Researcher: The target is a DUF2946 domain-containing protein from Burkholderiales: MDSAVLQAMSRWPNVPRCTGWLALDQRGQWWMRNHAGPTTWPRDAKGRLDKTDAGPVLHAGLAAFIGRNYTVDATGAWYFQNGPQRVDVSLEAAPWIIRLHHNARAGALWSTHTDQACKVESLWLDDQGQVWLRTDLGPGLLHSADMALLADHLDAPGTQLCLPNAAPLTIGHFTEPPAEFFGFRPDPP

The starting design is a 66-residue minibinder: NKNYRRIRRILKNADKYTDEELEKLAEKGIAAIESSDDDEEEDGMTKEEMIQYFYFKYFLILFLRQ

Predicted starting complex, target first:
Amino acid sequence: MDSAVLQAMSRWPNVPRCTGWLALDQRGQWWMRNHAGPTTWPRDAKGRLDKTDAGPVLHAGLAAFIGRNYTVDATGAWYFQNGPQRVDVSLEAAPWIIRLHHNARAGALWSTHTDQACKVESLWLDDQGQVWLRTDLGPGLLHSADMALLADHLDAPGTQLCLPNAAPLTIGHFTEPPAEFFGFRPDPP
Amino acid sequence: NKNYRRIRRILKNADKYTDEELEKLAEKGIAAIESSDDDEEEDGMTKEEMIQYFYFKYFLILFLRQ
């Protein structure tokens, strides 16, 4: 978290939190509402974020600021600390959207949608064929664009990811809702 | 709520103010909204949501200018 943000929290201790204004989709795009709406971000019948009254955050400086100040509380609720103001985040899927790059020199490179390097501890396949991750930064979902790279490096039975110059990672399975299995809140309380 | 609309206009034109000027205008604007007897919604927002929105936009501007 930025030092200026930490200083602002001391200077303005009573700024009310903001809920229902910021969301993260399953492709790692931030969305801001254009005007007030429900504190719970609207979703369609399949649980996907309703973006009708929202715009994508396309400004690189803003996205970087959000990413540097994005964290979780003790209840599993993810938020952006906007200076002294807590801005709760609604999650379409996971708190992190993970990218996989393979570099012949460095091996596997895992990074978040916020361009932070992370360490992957385990891989988990859901019943929809998506790959979830436990990382040192928290739960993640593999970006759909990287599924082909992952699939190309599975062992024959499909139980391990075997990238050159990297330790194999076992792929588990789960049937629970992801928020339950990984311990996070998809919507702010 | 004319206080909310005035503050929205100030934030839209934030590049015309120093950080100190903008802070003073922000504090005045919040106080005006908080002290208003007008509970009427504006842009689909309650008074509390207007204050949340104002802080949201104000602090984004402040930290992105640095």

Where do they meet?

Modeller: Mainly along the binder's third helix. It lies across a largely hydrophobic target surface made of helices (A4, V5, A8, L62, F65), strands (M32, F80, N82, Q85, V87) and loops (W12, V15, C18, W21, P84). Every structure and outcome here is computed; none of these binders has been made or measured. Each variant is compared with the reference, the best design so far.

Researcher: What happens with E to Q at position 49 and F to L at position 56, both in helix 3?

Modeller: Predicted affinity rises, and this variant becomes the reference. Binder E49 only grazes the target's A36 and G37, whereas neutral Q49 rests against A36. L56 gives up the ring's reach to target M32 and V87 but keeps C18, W21 and the backbone hydrogen bonds to N82 and Q85. Binder Q52 also gains contact with target C18. Either replacement could be responsible.

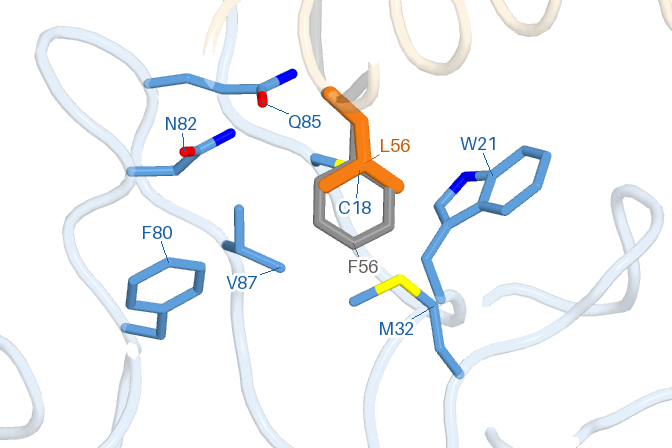
F to L at position 56, with the old side chain gray, the new one orange and target residues, including C18, W21, M32 and V87, blue. Throughout, dashed lines are the polar contacts of just the one model drawn; the text goes by what most predictions agree on, which may be fewer bonds.

Researcher: And L to E at position 56 with F to N at position 59?

Modeller: The variant is far less likely to bind, by the model, and has no reliable placement on the target. In the reference, L56 lies against the target's C18 and W21, and F59 against W12, V15, N82 and P84. Burying a charge and a polar amide among these mostly nonpolar groups is probably costly.

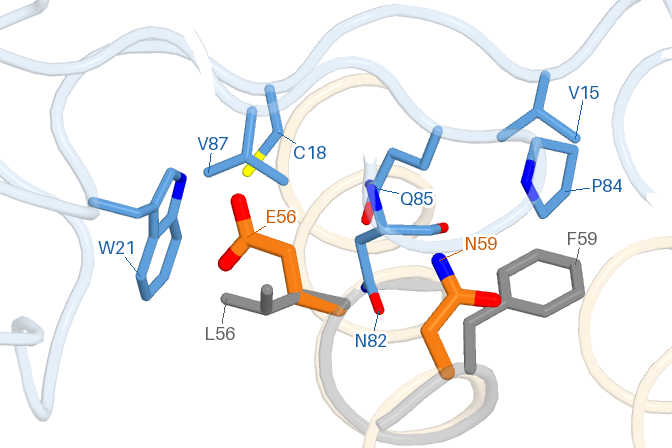
L to E at position 56 and F to N at position 59, laid onto the reference pose near target C18, W21, V15 and P84.

Researcher: What about M to Q at position 45, in a loop, and Y to Q at position 53, in helix 3?

Modeller: Predicted affinity holds about level, so the reference stays. Q45 keeps the methionine's contact with target A36 but loses W21, while Q53 touches W21 as the tyrosine does. This edge of the interface seems to tolerate polar side chains.

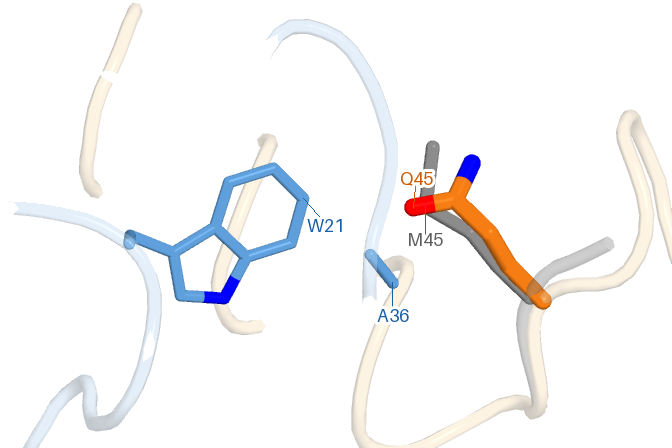
M to Q at position 45, beside target W21 and A36.

Researcher: Suppose helix 3 takes Y to I at position 55 and L to S at position 64?

Modeller: That is predicted to destabilize the complex. I55 keeps target V15 but trades P16 for Q85. S64 still touches target L62 and F65, though with less nonpolar surface than leucine. The binder's L60 gains a backbone hydrogen bond to N82, but its L56, F59 and F63 lose target C18, V15 and V5 respectively. Looser packing along the helix may explain the decline.

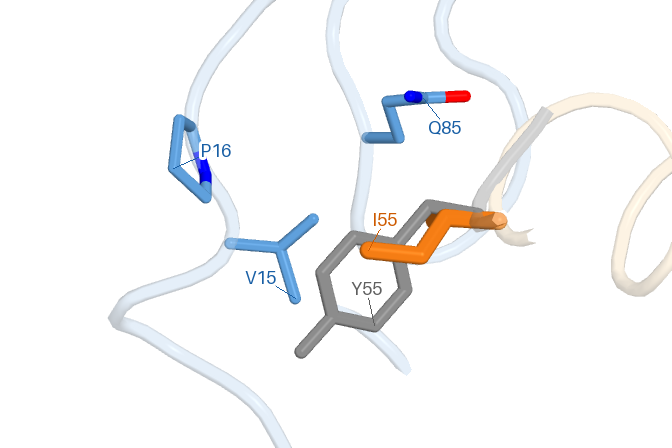
Y to I at position 55, near target V15, P16 and Q85.

Researcher: How about R to K at position 8, in helix 1, and I to L at position 33, in helix 2?

Modeller: By the model, this variant is more likely to bind, and it becomes the reference. Neither position has lasting contact with the target, before or after. The binder's E27 gains a hydrogen bond to target W12, perhaps through a small adjustment of the helices, but the link to these replacements is unclear.

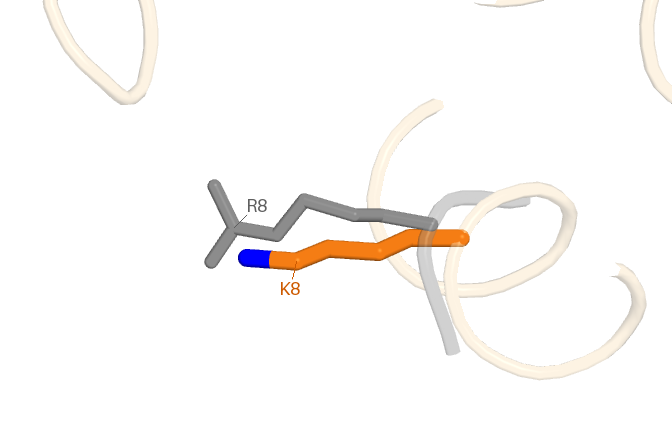
R to K at position 8, with no target residue close enough to be drawn.

Researcher: What does Y to Q at position 53 do alongside F to I at position 59?

Modeller: Predicted affinity falls sharply. Q53 still touches target W21, while I59 keeps N82 and P84 but loses W12 and V15. Since Q53 is tolerated in the earlier pairing, I59 is the likelier cause. Isoleucine is hydrophobic, but its short, branched shape apparently cannot span what the ring does.

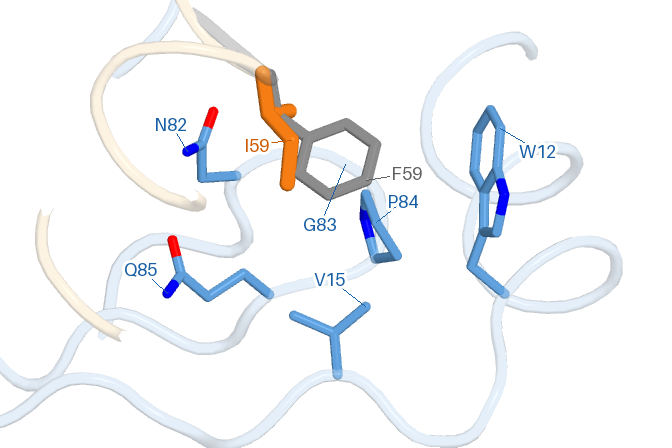
F to I at position 59, among target W12, V15, N82 and P84.

Researcher: And E to D at position 27, in helix 2, with F to D at position 63, in helix 3?

Modeller: The pair is predicted to destabilize the complex severely. The shorter D27 loses its hydrogen bond to target W12 and hardly reaches that residue. F63 sits among the target's A4, V5, A8, F65 and G83; D63 keeps only F65 and forms a salt bridge with R68. That bridge seems poor compensation for vacating a hydrophobic pocket.

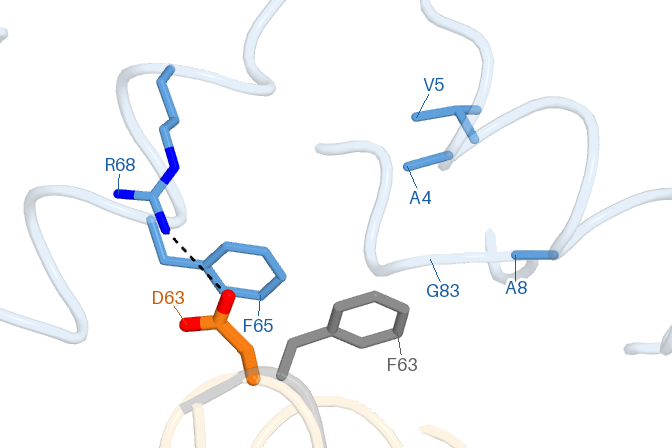
F to D at position 63, with target A4, V5, A8, F65 and R68.

Researcher: What comes of A to V at position 26 and E to A at position 34, both in helix 2?

Modeller: Predicted affinity rises, making this the new reference. Neither the old nor the new side chains touch the target consistently, so contacts do not explain it. Valine adds nonpolar bulk and alanine favors helices, so an effect on the binder's own fold is possible.

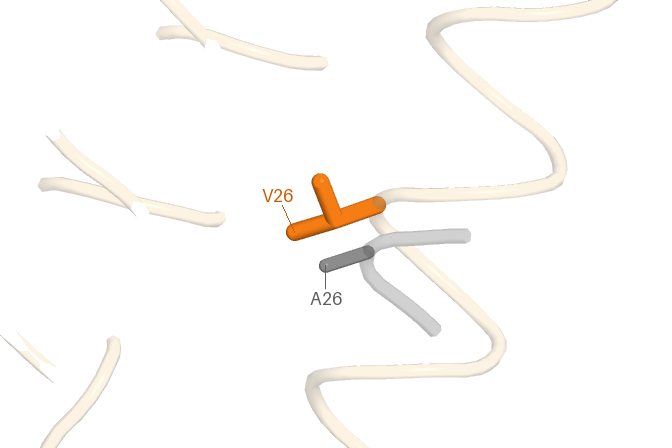
A to V at position 26, with no target residue near enough to be shown.

Researcher: What about L to F at position 56 with F to Y at position 59?

Modeller: Predicted affinity is essentially unchanged, and the reference stands. F56 regains target M32 and V87, and Y59 keeps the phenylalanine's partners W12, V15, N82 and P84. Binder E27 loses its hydrogen bond to W12. Both rings appear to fit, but the extra contacts bring no net gain.

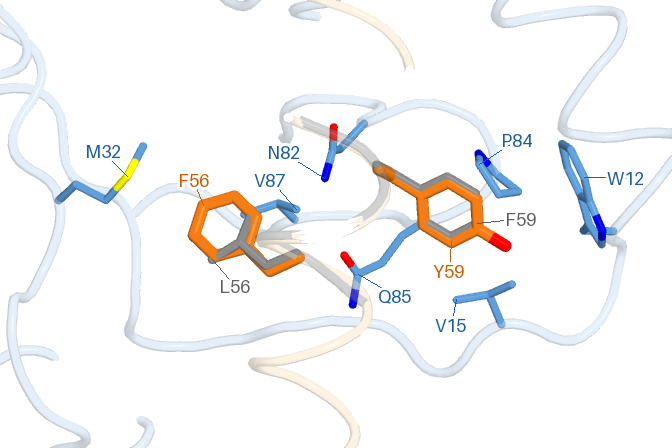
L to F at position 56 and F to Y at position 59, near target M32, V87, W12 and P84.

Researcher: And E to M at position 23, in helix 2, with F to A at position 59?

Modeller: Binding becomes much less likely, by the model, which finds no dependable arrangement for the complex. In the reference, binder E23 forms a salt bridge with target R11 and leans on W12. Methionine cannot supply that charge, and alanine removes the ring at 59. Both losses may contribute.

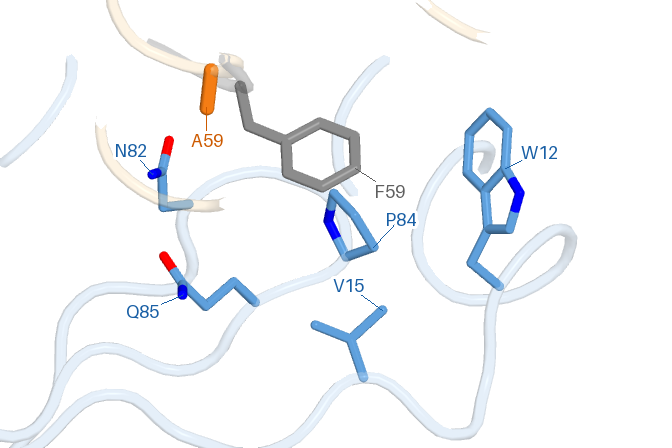
F to A at position 59, with target W12, V15, N82 and P84.

Researcher: What if those positions take E to D at position 23 and F to L at position 59?

Modeller: Predicted affinity falls steeply. D23 keeps the charge, yet loses the salt bridge to target R11 and only brushes W12. L59 retains just target P84, and binder E27 loses its hydrogen bond to W12. Reach seems to matter as well as charge and hydrophobicity, though the two replacements cannot be separated.

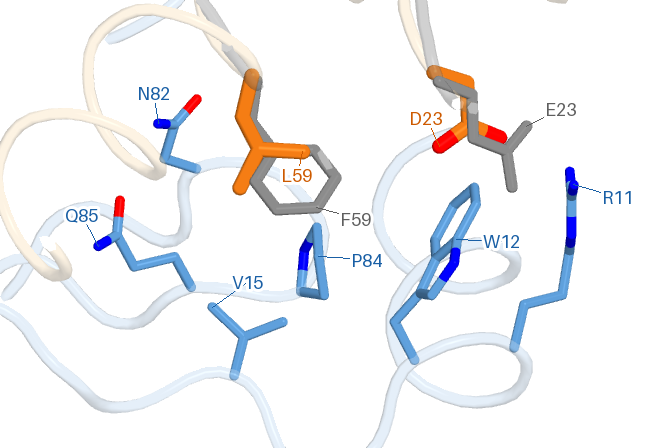
F to L at position 59 and E to D at position 23, near target R11, W12, V15 and P84.

Researcher: How do I to L at position 51 and L to A at position 60 fare, in helix 3?

Modeller: They are predicted to destabilize the complex. I51 only skims target P16, and L51 has no regular partner. L60 nestles against the target's M32, F65, F80 and N82, whereas A60 just grazes L62 and N82. Binder L56 picks up M32 and V87, and Q52 hydrogen bonds to W21, but L64 loses F65. The space left at 60 is the probable cost.

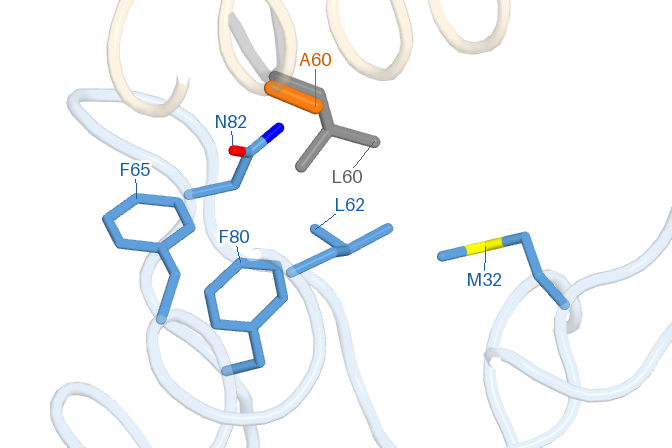
L to A at position 60, among target M32, L62, F65, F80 and N82.

Researcher: And S to A at position 35, in helix 2, with F to Y at position 59?

Modeller: The variant is about as likely to bind as the reference, by the model, and is not carried forward. Position 35 stays clear of the target, and Y59 again preserves the ring's contacts. The hydrogen bond to target W12 passes from binder E27 to E23. Tyrosine's hydroxyl appears to be accommodated without benefit.

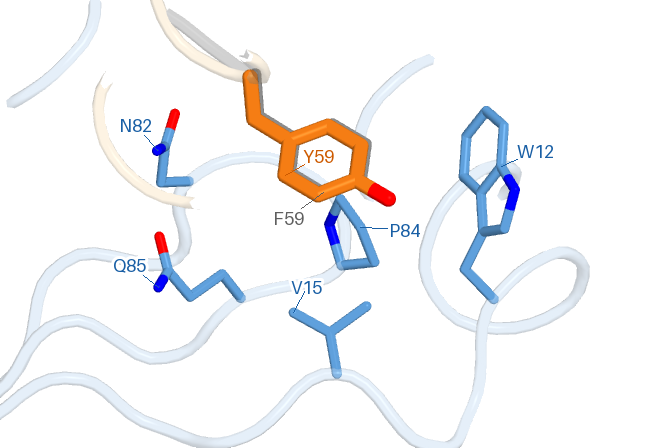
F to Y at position 59, beside target W12, V15, N82 and P84.

Researcher: What about Y to A at position 53 and F to Y at position 63?

Modeller: Predicted affinity falls. A53 still touches target W21. Y63 keeps F65 and hydrogen bonds to target R68, but leaves A4, V5, A8 and G83. The binder's F59 and L60 lose N82 and M32 respectively, and E27 loses its hydrogen bond. The hydroxyl may draw the ring out of its nonpolar pocket, although the smaller A53 could also contribute.

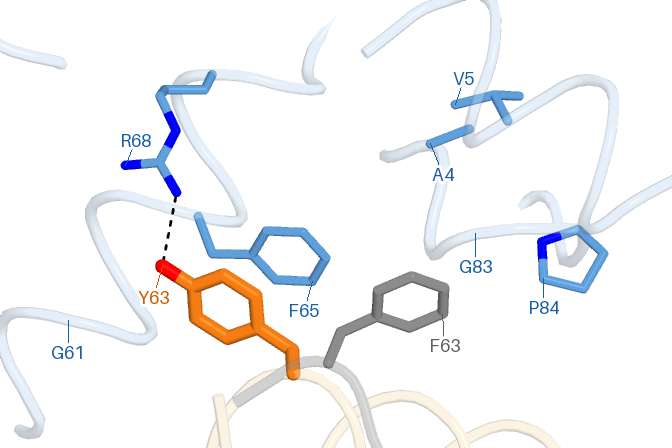
F to Y at position 63, near target A4, V5, F65 and R68.

Researcher: And Y to F at position 53 with F to S at position 59?

Modeller: This is predicted to destabilize the complex greatly. F53 keeps target W21. S59 hydrogen bonds to target N82 and touches M9, but abandons W12, V15 and P84. The binder shifts, and its L56 loses W21 and the backbone bond to N82. Losing the ring at 59 probably unseats the helix.

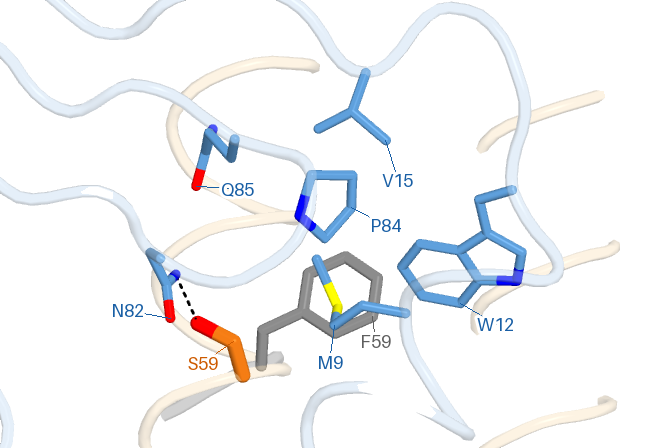
F to S at position 59, with target M9, W12, V15, N82 and P84.

Researcher: Which design comes out best overall?

Modeller: The one carrying K8, V26, L33, A34, Q49 and L56. Its predicted affinity is far above that of the start, and its interface is modelled with confidence.

Its sequence is: NKNYRRIKRILKNADKYTDEELEKLVEKGIAALASSDDDEEEDGMTKEQMIQYFYLKYFLILFLRQ

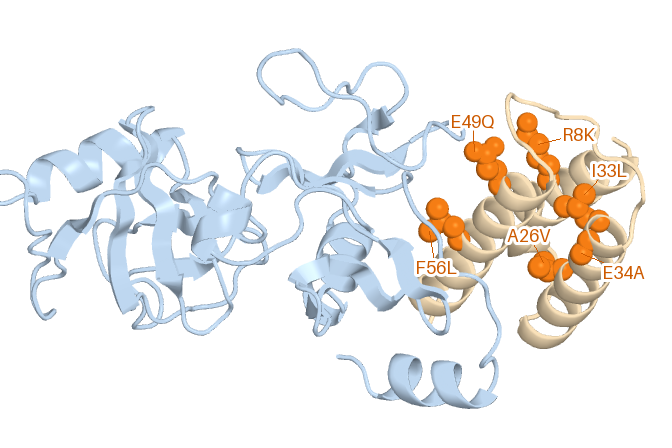
The whole final complex, with the target pale blue, the binder pale orange and side chains that differ from the start as orange spheres.

Researcher: What does this target want from a binder?

Modeller: Because the replacements come in pairs, individual roles are inferred. The predictions favor a helix with a hydrophobic face at binder positions 56, 59, 60 and 63. Position 59 suits F or Y, spanning target W12, V15 and P84; every non-aromatic replacement there accompanies a large predicted loss. Position 63 favors F in the pocket by target A4, V5, A8 and F65. Position 60 favors leucine's bulk against target F65 and F80, and 56 accepts L or F against C18 and W21.

Around that face, the predictions favor keeping binder Y55 and L64, along with the long glutamates at 23 and 27 that reach target R11 and W12. Binder positions 45 and 53 tolerate glutamine. What to avoid is shrinking the central side chains or making them charged, and trading their nonpolar packing for a new hydrogen bond or salt bridge.